A tryptophan on one of the target's helices marks this site, forming a hydrophobic patch with methionine, tyrosine and isoleucine on a surface otherwise rich in arginine and glutamate. The target is a bacterial mycothiol-dependent maleylpyruvate isomerase metal-binding domain-containing protein, or possibly one domain of it.

Its sequence is: MGKQELIAEAEETFQQLWQAVSALPEEAATRPWLGEWSVKDVLAHIAGWHREMAGVLERMARGERPVPEGVDYNDTDGWNARFAQAHKGTPWPQMLAELRASKEAFLAAARQVPDDRFEEGRAAHRIMQGTGTRHYREHLEQIAEWRQREGL

The starting design is a 90-residue minibinder: MEELFEKFDRLVDEAFAGKLDSEDLEDWFESIKAALKNFFKDDEEGMRELIELVESEEFESLDDFEDKVFKRFRNDPKVGSYLMNAALDN

Predicted structure:
């Protein structure tokens, strides 16, 4: 699967996630159900990774060091907590807007990266799966099960 | 736990024997193994469940392997995040 196909798959999967969350009322979207996380916390997490990985992709496209000096993206619990905390005060409509804006920034950054960096095993391929398609699909499945349980 | 890690390594190495035909794919494979062992390092029951997955399934690619891990552990919101950030230098 090449660059254009990876980007298209991420866009399609994002639209499925969007359909699952965009009509939720704020009281449902802010209700904790996934441990301490609500749907809003999940979206904050997705949007945060969109922005961080857009930076990685942009630096990669410029031939710069993709991961900034002193940054450890393997500290996933730390990063996820940071993203959720950053949006604790964000109203639900603004969280939805940020989810979409961050997705556009992420895909725009991906389009700047040379096609050969999307070959299987290369970082851009893994980012498109890990931050995009697989990330959306995982949470879409969790949210769909929750909505069914709650009659939403 | 060392015995479970060694069993996991043997099983998943055998599952992908001859299927990883580039250094990039081998590096990615090693990153996935390390991430999963780190995720389950204090969870013997989870590690046994992961071993059972590897014993019971066939994997067409590293993408397919990660997808099947995500499905098996979909009730844990962090497993996907542990796999997302493997080596970003290539």
């Amino acid at each position: 699967m090449g660059k254009q196909e990876l980007i298209a798959e991420a866009e399609e999967t994002f639209q499925q996630l969007w359909q699952a969350v965009s009509a939720l009322p704020e009281e449902a979207a802010t209700r904790p159900w996934l441990g301490e996380w609500s749907v809003k916390d999940v979206l904050a997490h997705i949007a945060g990774w969109h922005r961080e990985m857009a930076g990685v992709l942009e630096r990669m496209a410029r031939g710069e060091r993709p991961v900034p000096e002193g940054v450890d993206y393997n500290d996933t619990d730390g990063w996820n907590a940071r993203f959720a905390q950053a949006h604790k005060g964000t109203p639900w409509p603004q969280m939805l807007a940020e989810l979409r804006a961050s997705k556009e920034a992420f895909l725009a950054a991906a389009r700047q990266v040379p096609d050969d960096r999307f070959e299987e095993g290369r970082a851009a391929h893994r980012i498109m799966q890990g931050t995009g398609t697989r990330h959306y699909r995982e949470h879409l499945e969790q949210i769909a099960e929750w909505r069914q349980r709650e009659g939403l | 736990m060392e015995e479970l890690f060694e069993k996991f390594d043997r099983l998943v190495d055998e599952a992908f024997a001859g299927k990883l035909d580039s250094e990039d794919l081998e590096d990615w494979f090693e990153s996935i193994k390390a991430a999963l062992k780190n995720f389950f390092k204090d969870d013997e029951e989870g590690m046994r469940e992961l071993i059972e997955l590897v014993e019971s399934e066939e994997f067409e690619s590293l993408d397919d392997f990660e997808d099947k891990v995500f499905k098996r552990f979909r009730n844990d919101p962090k497993v996907g995040s542990y796999l997302m950030n493997a080596a970003l230098d290539n």

Every complex here is a model, and every binding outcome is predicted from such models rather than measured.

The tryptophan is W49, and the binder's fifth helix lays M84 and N85 against it. The binder's second helix meets the target's E120–R122 loop, while its fourth faces target R134. Each mutant is made from the running best, initially the starting design.

Incorporating D24K, S61A and Y82S is predicted to leave affinity about the same. Binder D24 loses its packing on target G121 and R122 and its salt bridge to the latter, while the glancing contacts of S61 and Y82 disappear. None of the replacements holds a steady contact, but the binder docks differently, so this says little about the original pose. The starting design stays.

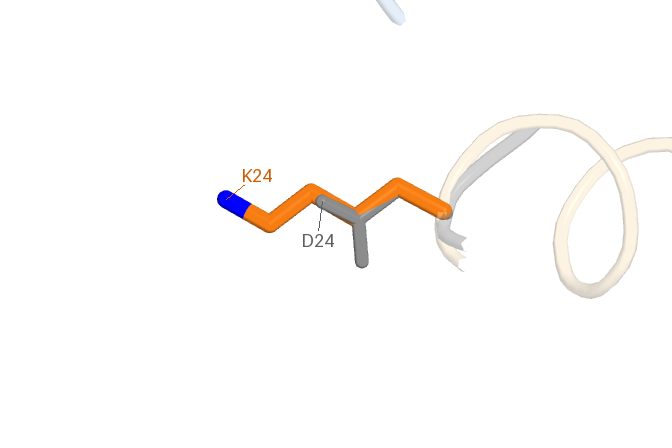
D24K, with the old binder overlaid on the new pose, shows the old side chain in gray and the new in orange; target residues, blue in close-ups, are too distant to appear. Here and below, any dashes link polar atoms that lie close in one sampled model; the text counts only contacts that most of the models share.

The D89F mutant is expected to roughly keep the affinity of the running best. The aspartate only grazes target A123, whereas the phenylalanine reaches M53 and Y73. Elsewhere, binder L88 leaves target V67 and binder N90 loses hydrogen bonds to G121 and R122, which may cancel the gain. The mutant is not kept.

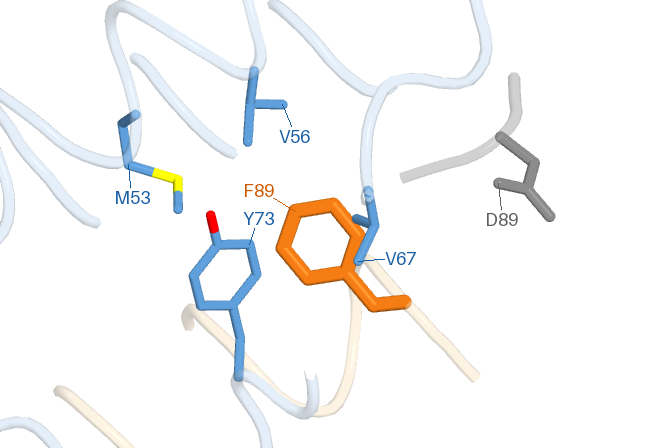
D89F among target M53, V56, V67 and Y73, with the old binder overlaid on the new pose.

The K71I, P77K and D89E mutant should, by prediction, bind less tightly than the running best. Beforehand, binder P77 rests on target L34, D89 brushes A123, and K71 has no steady partner. The mutant cannot be placed reliably. Losing the proline's packing and rigidity is plausible as a cause, but is not isolated.

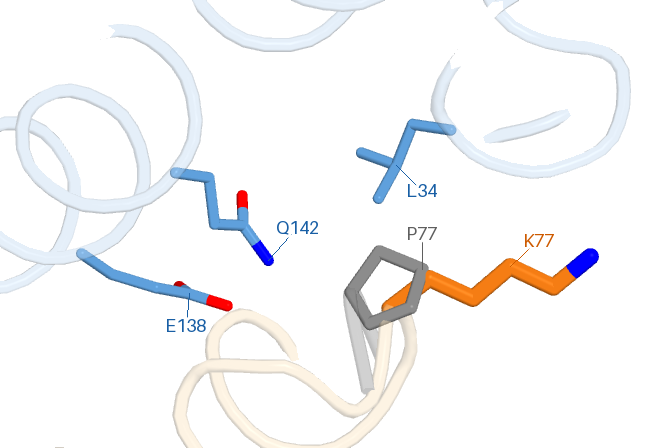
P77K with target L34, E138 and Q142.

For the N75Y mutant, predicted affinity stays about level. The asparagine hardly reaches target E145, while the tyrosine lies against it and forms a hydrogen bond. That bond may merely replace one to water, and the mutation is not carried forward.

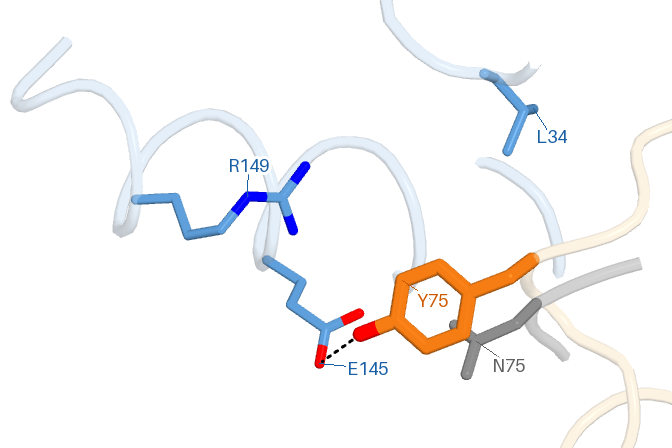
N75Y with target L34, E145 and R149.

Benchmarked against the running best, the D63E, E66R and F70M mutant ranks far lower for predicted binding. The original residues all engage target R134: D63 and E66 through salt bridges, F70 through packing. D63 also hydrogen-bonds to target H125. No dependable pose emerges, so repulsion between the new arginine and R134 is only an inference.

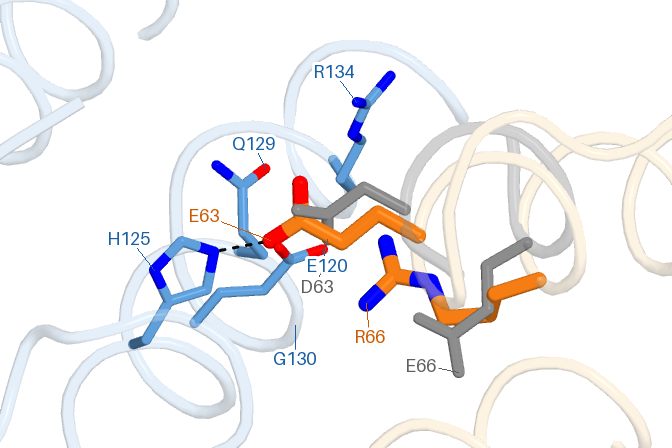
D63E and E66R near target E120, H125 and R134.

The D63I, D76N and N85Q mutant underperforms the running best in modelled binding, and its placement is uncertain. Isoleucine cannot reproduce the polar bonds of binder D63. Glutamine may be too long where binder N85 fits against target W49 and bonds to the Y73 backbone. D76 only skims the target, but these effects cannot be separated.

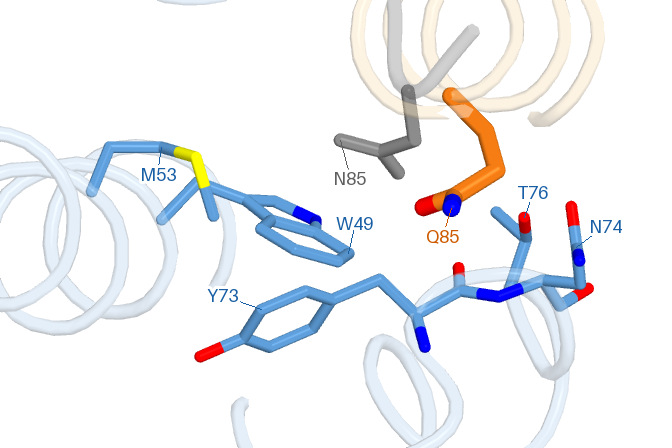
N85Q with target W49, M53, Y73, N74 and T76.

Incorporating L25Y is predicted to reduce affinity sharply. Binder L25 sits against target E120, and this mutation alone leaves no convincing docked arrangement. The space beside the target loop probably suits a leucine better than a larger, rigid ring.

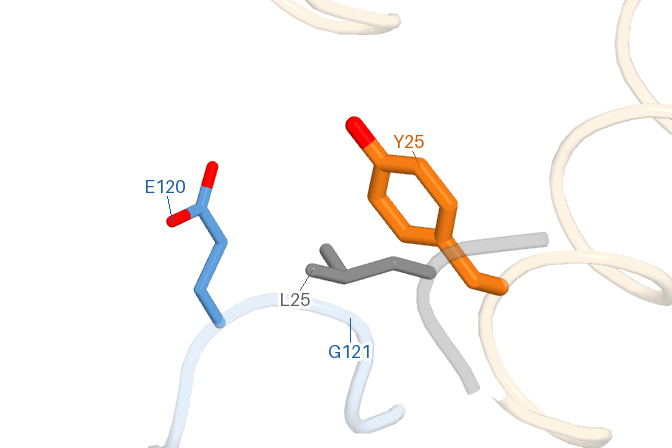
L25Y beside target E120 and G121.

The E66V and N90Y mutant is expected to retain about the same affinity. Valine still leans on target R134 without the salt bridge, and tyrosine trades the hydrogen bonds of N90 for packing on target A123. Binder A87 gains contact with R126, and L88 shifts from V67 to Y73. New packing may offset the lost polar bonds; neither mutation is kept.

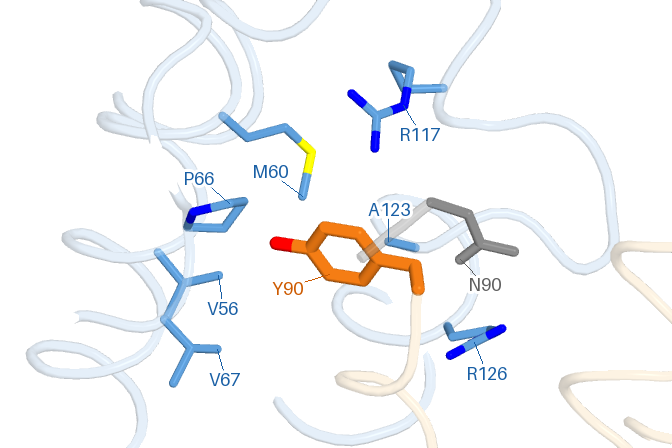
N90Y with nearby target residues including V67, A123 and R126.

The D63N, F70D and A87Y mutant should bind far less tightly, according to the prediction, and has no trustworthy pose. It neutralizes one binder partner of target R134 and strips the ring from another. It also puts a bulky side chain on A87, whose contact with target R126 is a backbone hydrogen bond. Any of these could contribute.

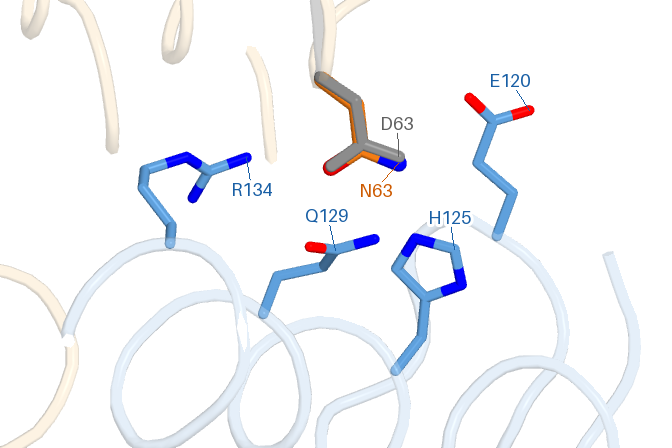
D63N, overlaid on the earlier design's pose, with target E120, H125, Q129 and R134.

For the L25F, R74K and M84Q mutant, computed affinity falls steeply, and the new contacts are unresolved. Binder M84 normally nestles against target W49, G130 and T131, where a polar amide may be costly to bury. Position 25 again receives a ring, and lysine may not match the bonds from R74 to target Q142 and E145.

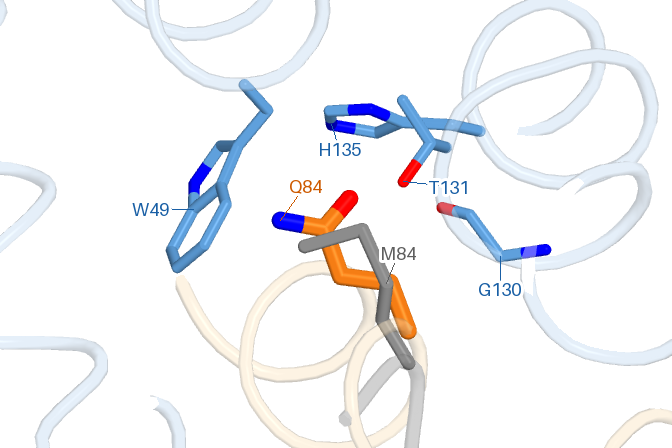
M84Q with target W49, G130, T131 and H135.

Against the running best, the Y82Q mutant ranks far lower for predicted binding. Binder Y82 makes only marginal contact with target T76 and D77, yet the mutant finds no reliable pose. The contacts do not explain this, and serine was tolerated here, albeit with other mutations and a different docking.

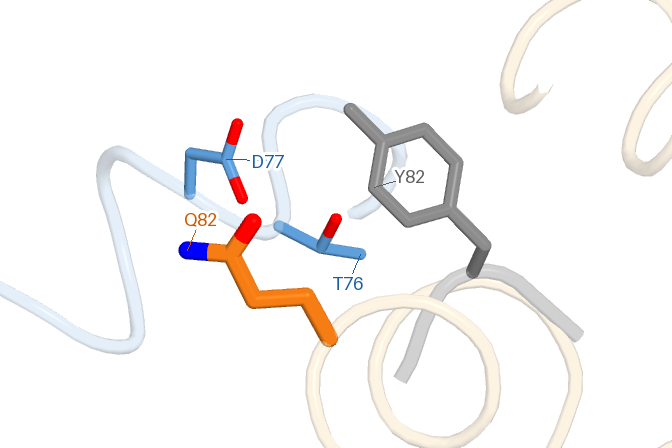
Y82Q, overlaid on the earlier design's pose, with target T76 and D77.

Modelled binding of the R74N and N85I mutant falls short of the running best, with no settled geometry. Asparagine cannot supply the salt bridge to target E145, and an isoleucine side chain cannot hydrogen-bond to the target's Y73 backbone. Either loss could matter.

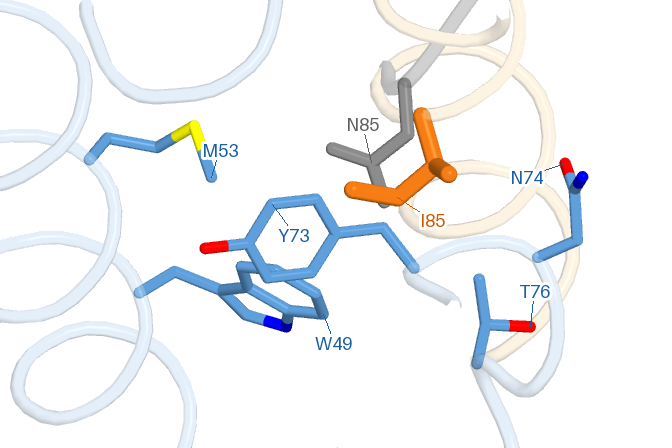
N85I with target W49, M53, Y73, N74 and T76.

Incorporating R74A and M84L is predicted to cut affinity greatly, leaving the pose in doubt. Alanine removes the charge facing target E145, and branched leucine may fit beside W49 less well than flexible methionine. Their shares are unknown, and the starting design remains the running best.

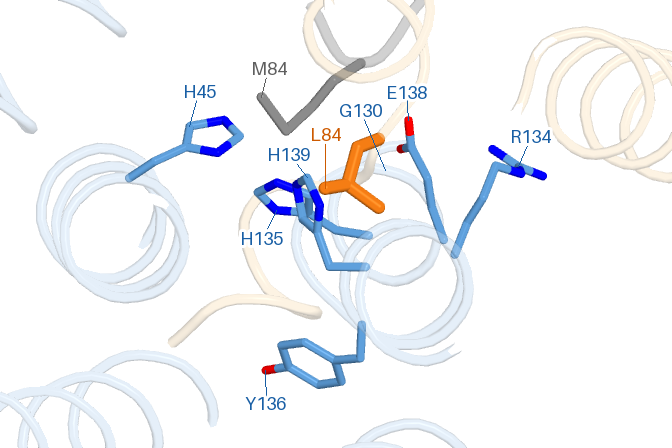
M84L, overlaid on the earlier design's pose, near target H45, G130, H135 and H139.

The E66L, G80S and D89F mutant is expected to gain a great deal of affinity, and becomes the running best. Leucine keeps the packing on target R134 without a salt bridge. Where binder G80 scarcely meets target E138, serine hydrogen-bonds to it and also contacts H139. F89 now lies on target V67 and Y73, and binder F70 reaches Q142, although some neighbouring contacts lapse. Since D89F alone was neutral, as was a mutant carrying E66V, the serine is a tempting explanation, but the gain may need the combination.

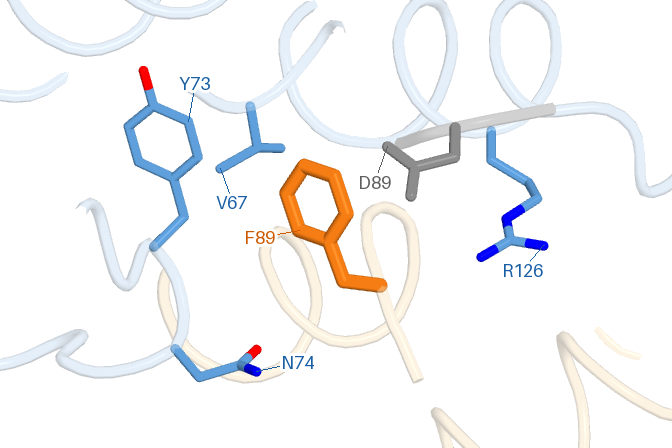
D89F with target V67, Y73, N74 and R126, the old binder overlaid on the new pose.

The D24F mutant should bind more tightly than this running best, the model suggests, and is carried forward. Phenylalanine gives up the salt bridge to target R122 but still covers G121 and R122, and gains a backbone hydrogen bond with R126. That arginine also pairs with binder D27 while releasing the bond to L88. A ring against the loop, with this rearrangement, appears to outweigh the old charge pair.

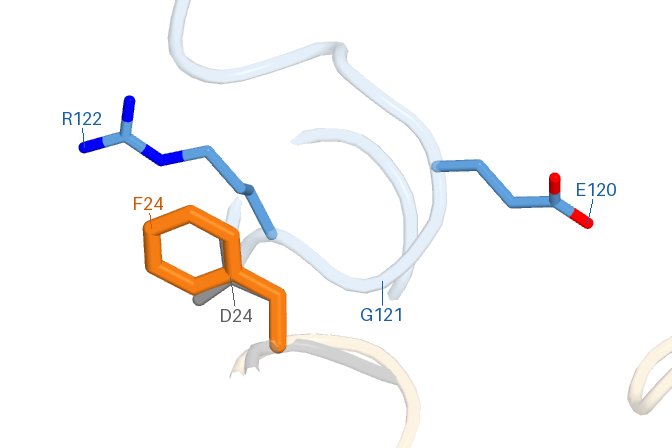
D24F beside target E120, G121 and R122.

For the D67Q, F70L and A87L mutant, predicted affinity falls. Binder D67 by now has no steady partner, whereas glutamine touches target R137. Position 70 keeps E138 but exchanges Q142 for R134, and position 87 stays marginal. Despite added packing elsewhere, binder F24 and D27 lose their bonds to target R126, which may account for the decline. The mutant is dropped.

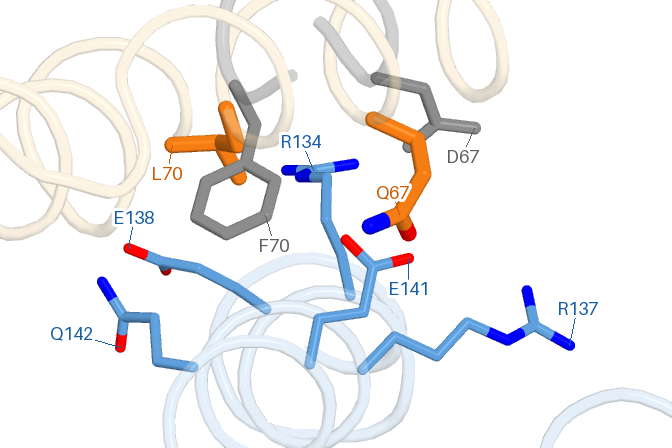
F70L and D67Q with target R134, R137, E138, E141 and Q142.

Compared with the running best, the F24W and S81N mutant ranks lower for predicted binding and is set aside. Tryptophan still covers target G121 and R122 but lacks the backbone bond with R126. Position 81 switches its hydrogen bond from target N80 to H45, while binder K78 and Y82 lose packing on D77, and M84 on T131. The larger asparagine may unseat the fifth helix, though neither mutation is tested alone.

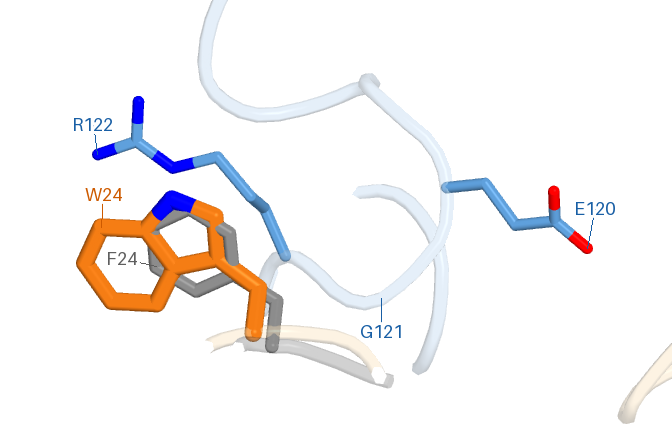
F24W beside target E120, G121 and R122.

The F29L and V79I mutant outperforms the running best in modelled binding, and both mutations are kept. Neither position has a steady target contact before or after, and binder D63 even loses its hydrogen bond to target H125. The contacts offer no explanation; better packing within the binder is one possibility.

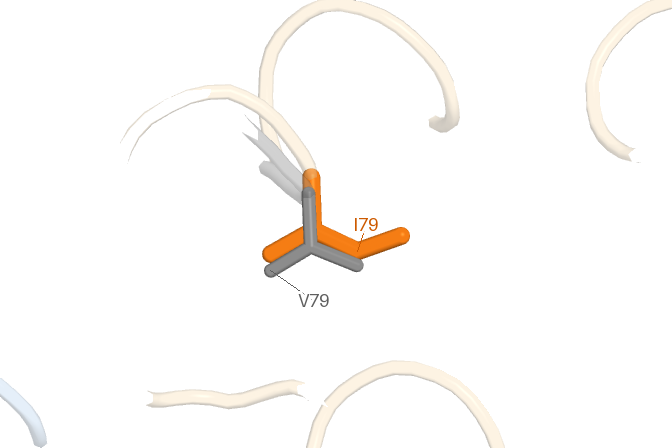
V79I, with no target residue near enough to draw.

The overall best design carries D24F, F29L, E66L, V79I, G80S and D89F. It ranks far above the start for predicted binding, and its interface is modelled with confidence.

Its sequence is: MEELFEKFDRLVDEAFAGKLDSEFLEDWLESIKAALKNFFKDDEEGMRELIELVESEEFESLDDFLDKVFKRFRNDPKISSYLMNAALFN

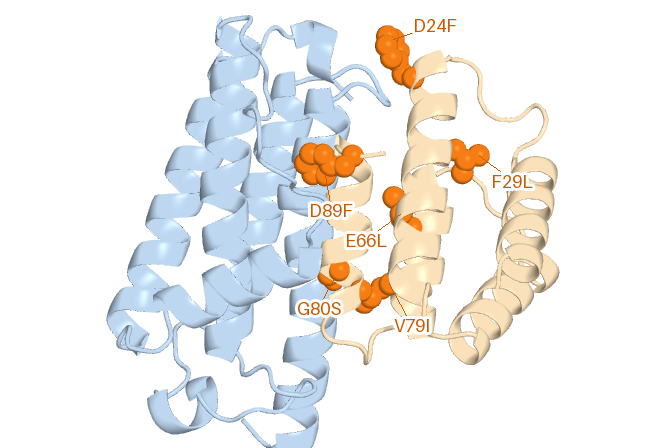
The final complex, with the target pale blue, the binder pale orange and side chains that differ from the start as orange spheres.

The predictions favor a binder whose fifth helix and tail cover the target's hydrophobic patch: M84 and N85 on W49, L88 on M53 and I127, and F89 on Y73. Compact polar side chains secure that helix, with binder S80, S81 and N85 bonding to target E138, N80 and the Y73 backbone, respectively. At the target's E120–R122 loop, they favor phenylalanine at binder position 24 and leucine at 25, alongside W28. Complementary charges complete the interface, pairing binder D27, D63, R74 and K78 with target R126, R134, E145 and D77, while position 66 can be aliphatic.

The clearest things to avoid are L25Y and Y82Q, each strongly unfavorable alone. Every mutant altering binder D63, F70, R74, M84 or N85 also fares worse in the predictions, though always with other mutations present, so these residues are best preserved until tested singly. Extra contacts do not by themselves promise tighter predicted binding, and positions that make no steady contact with the target still deserve attention.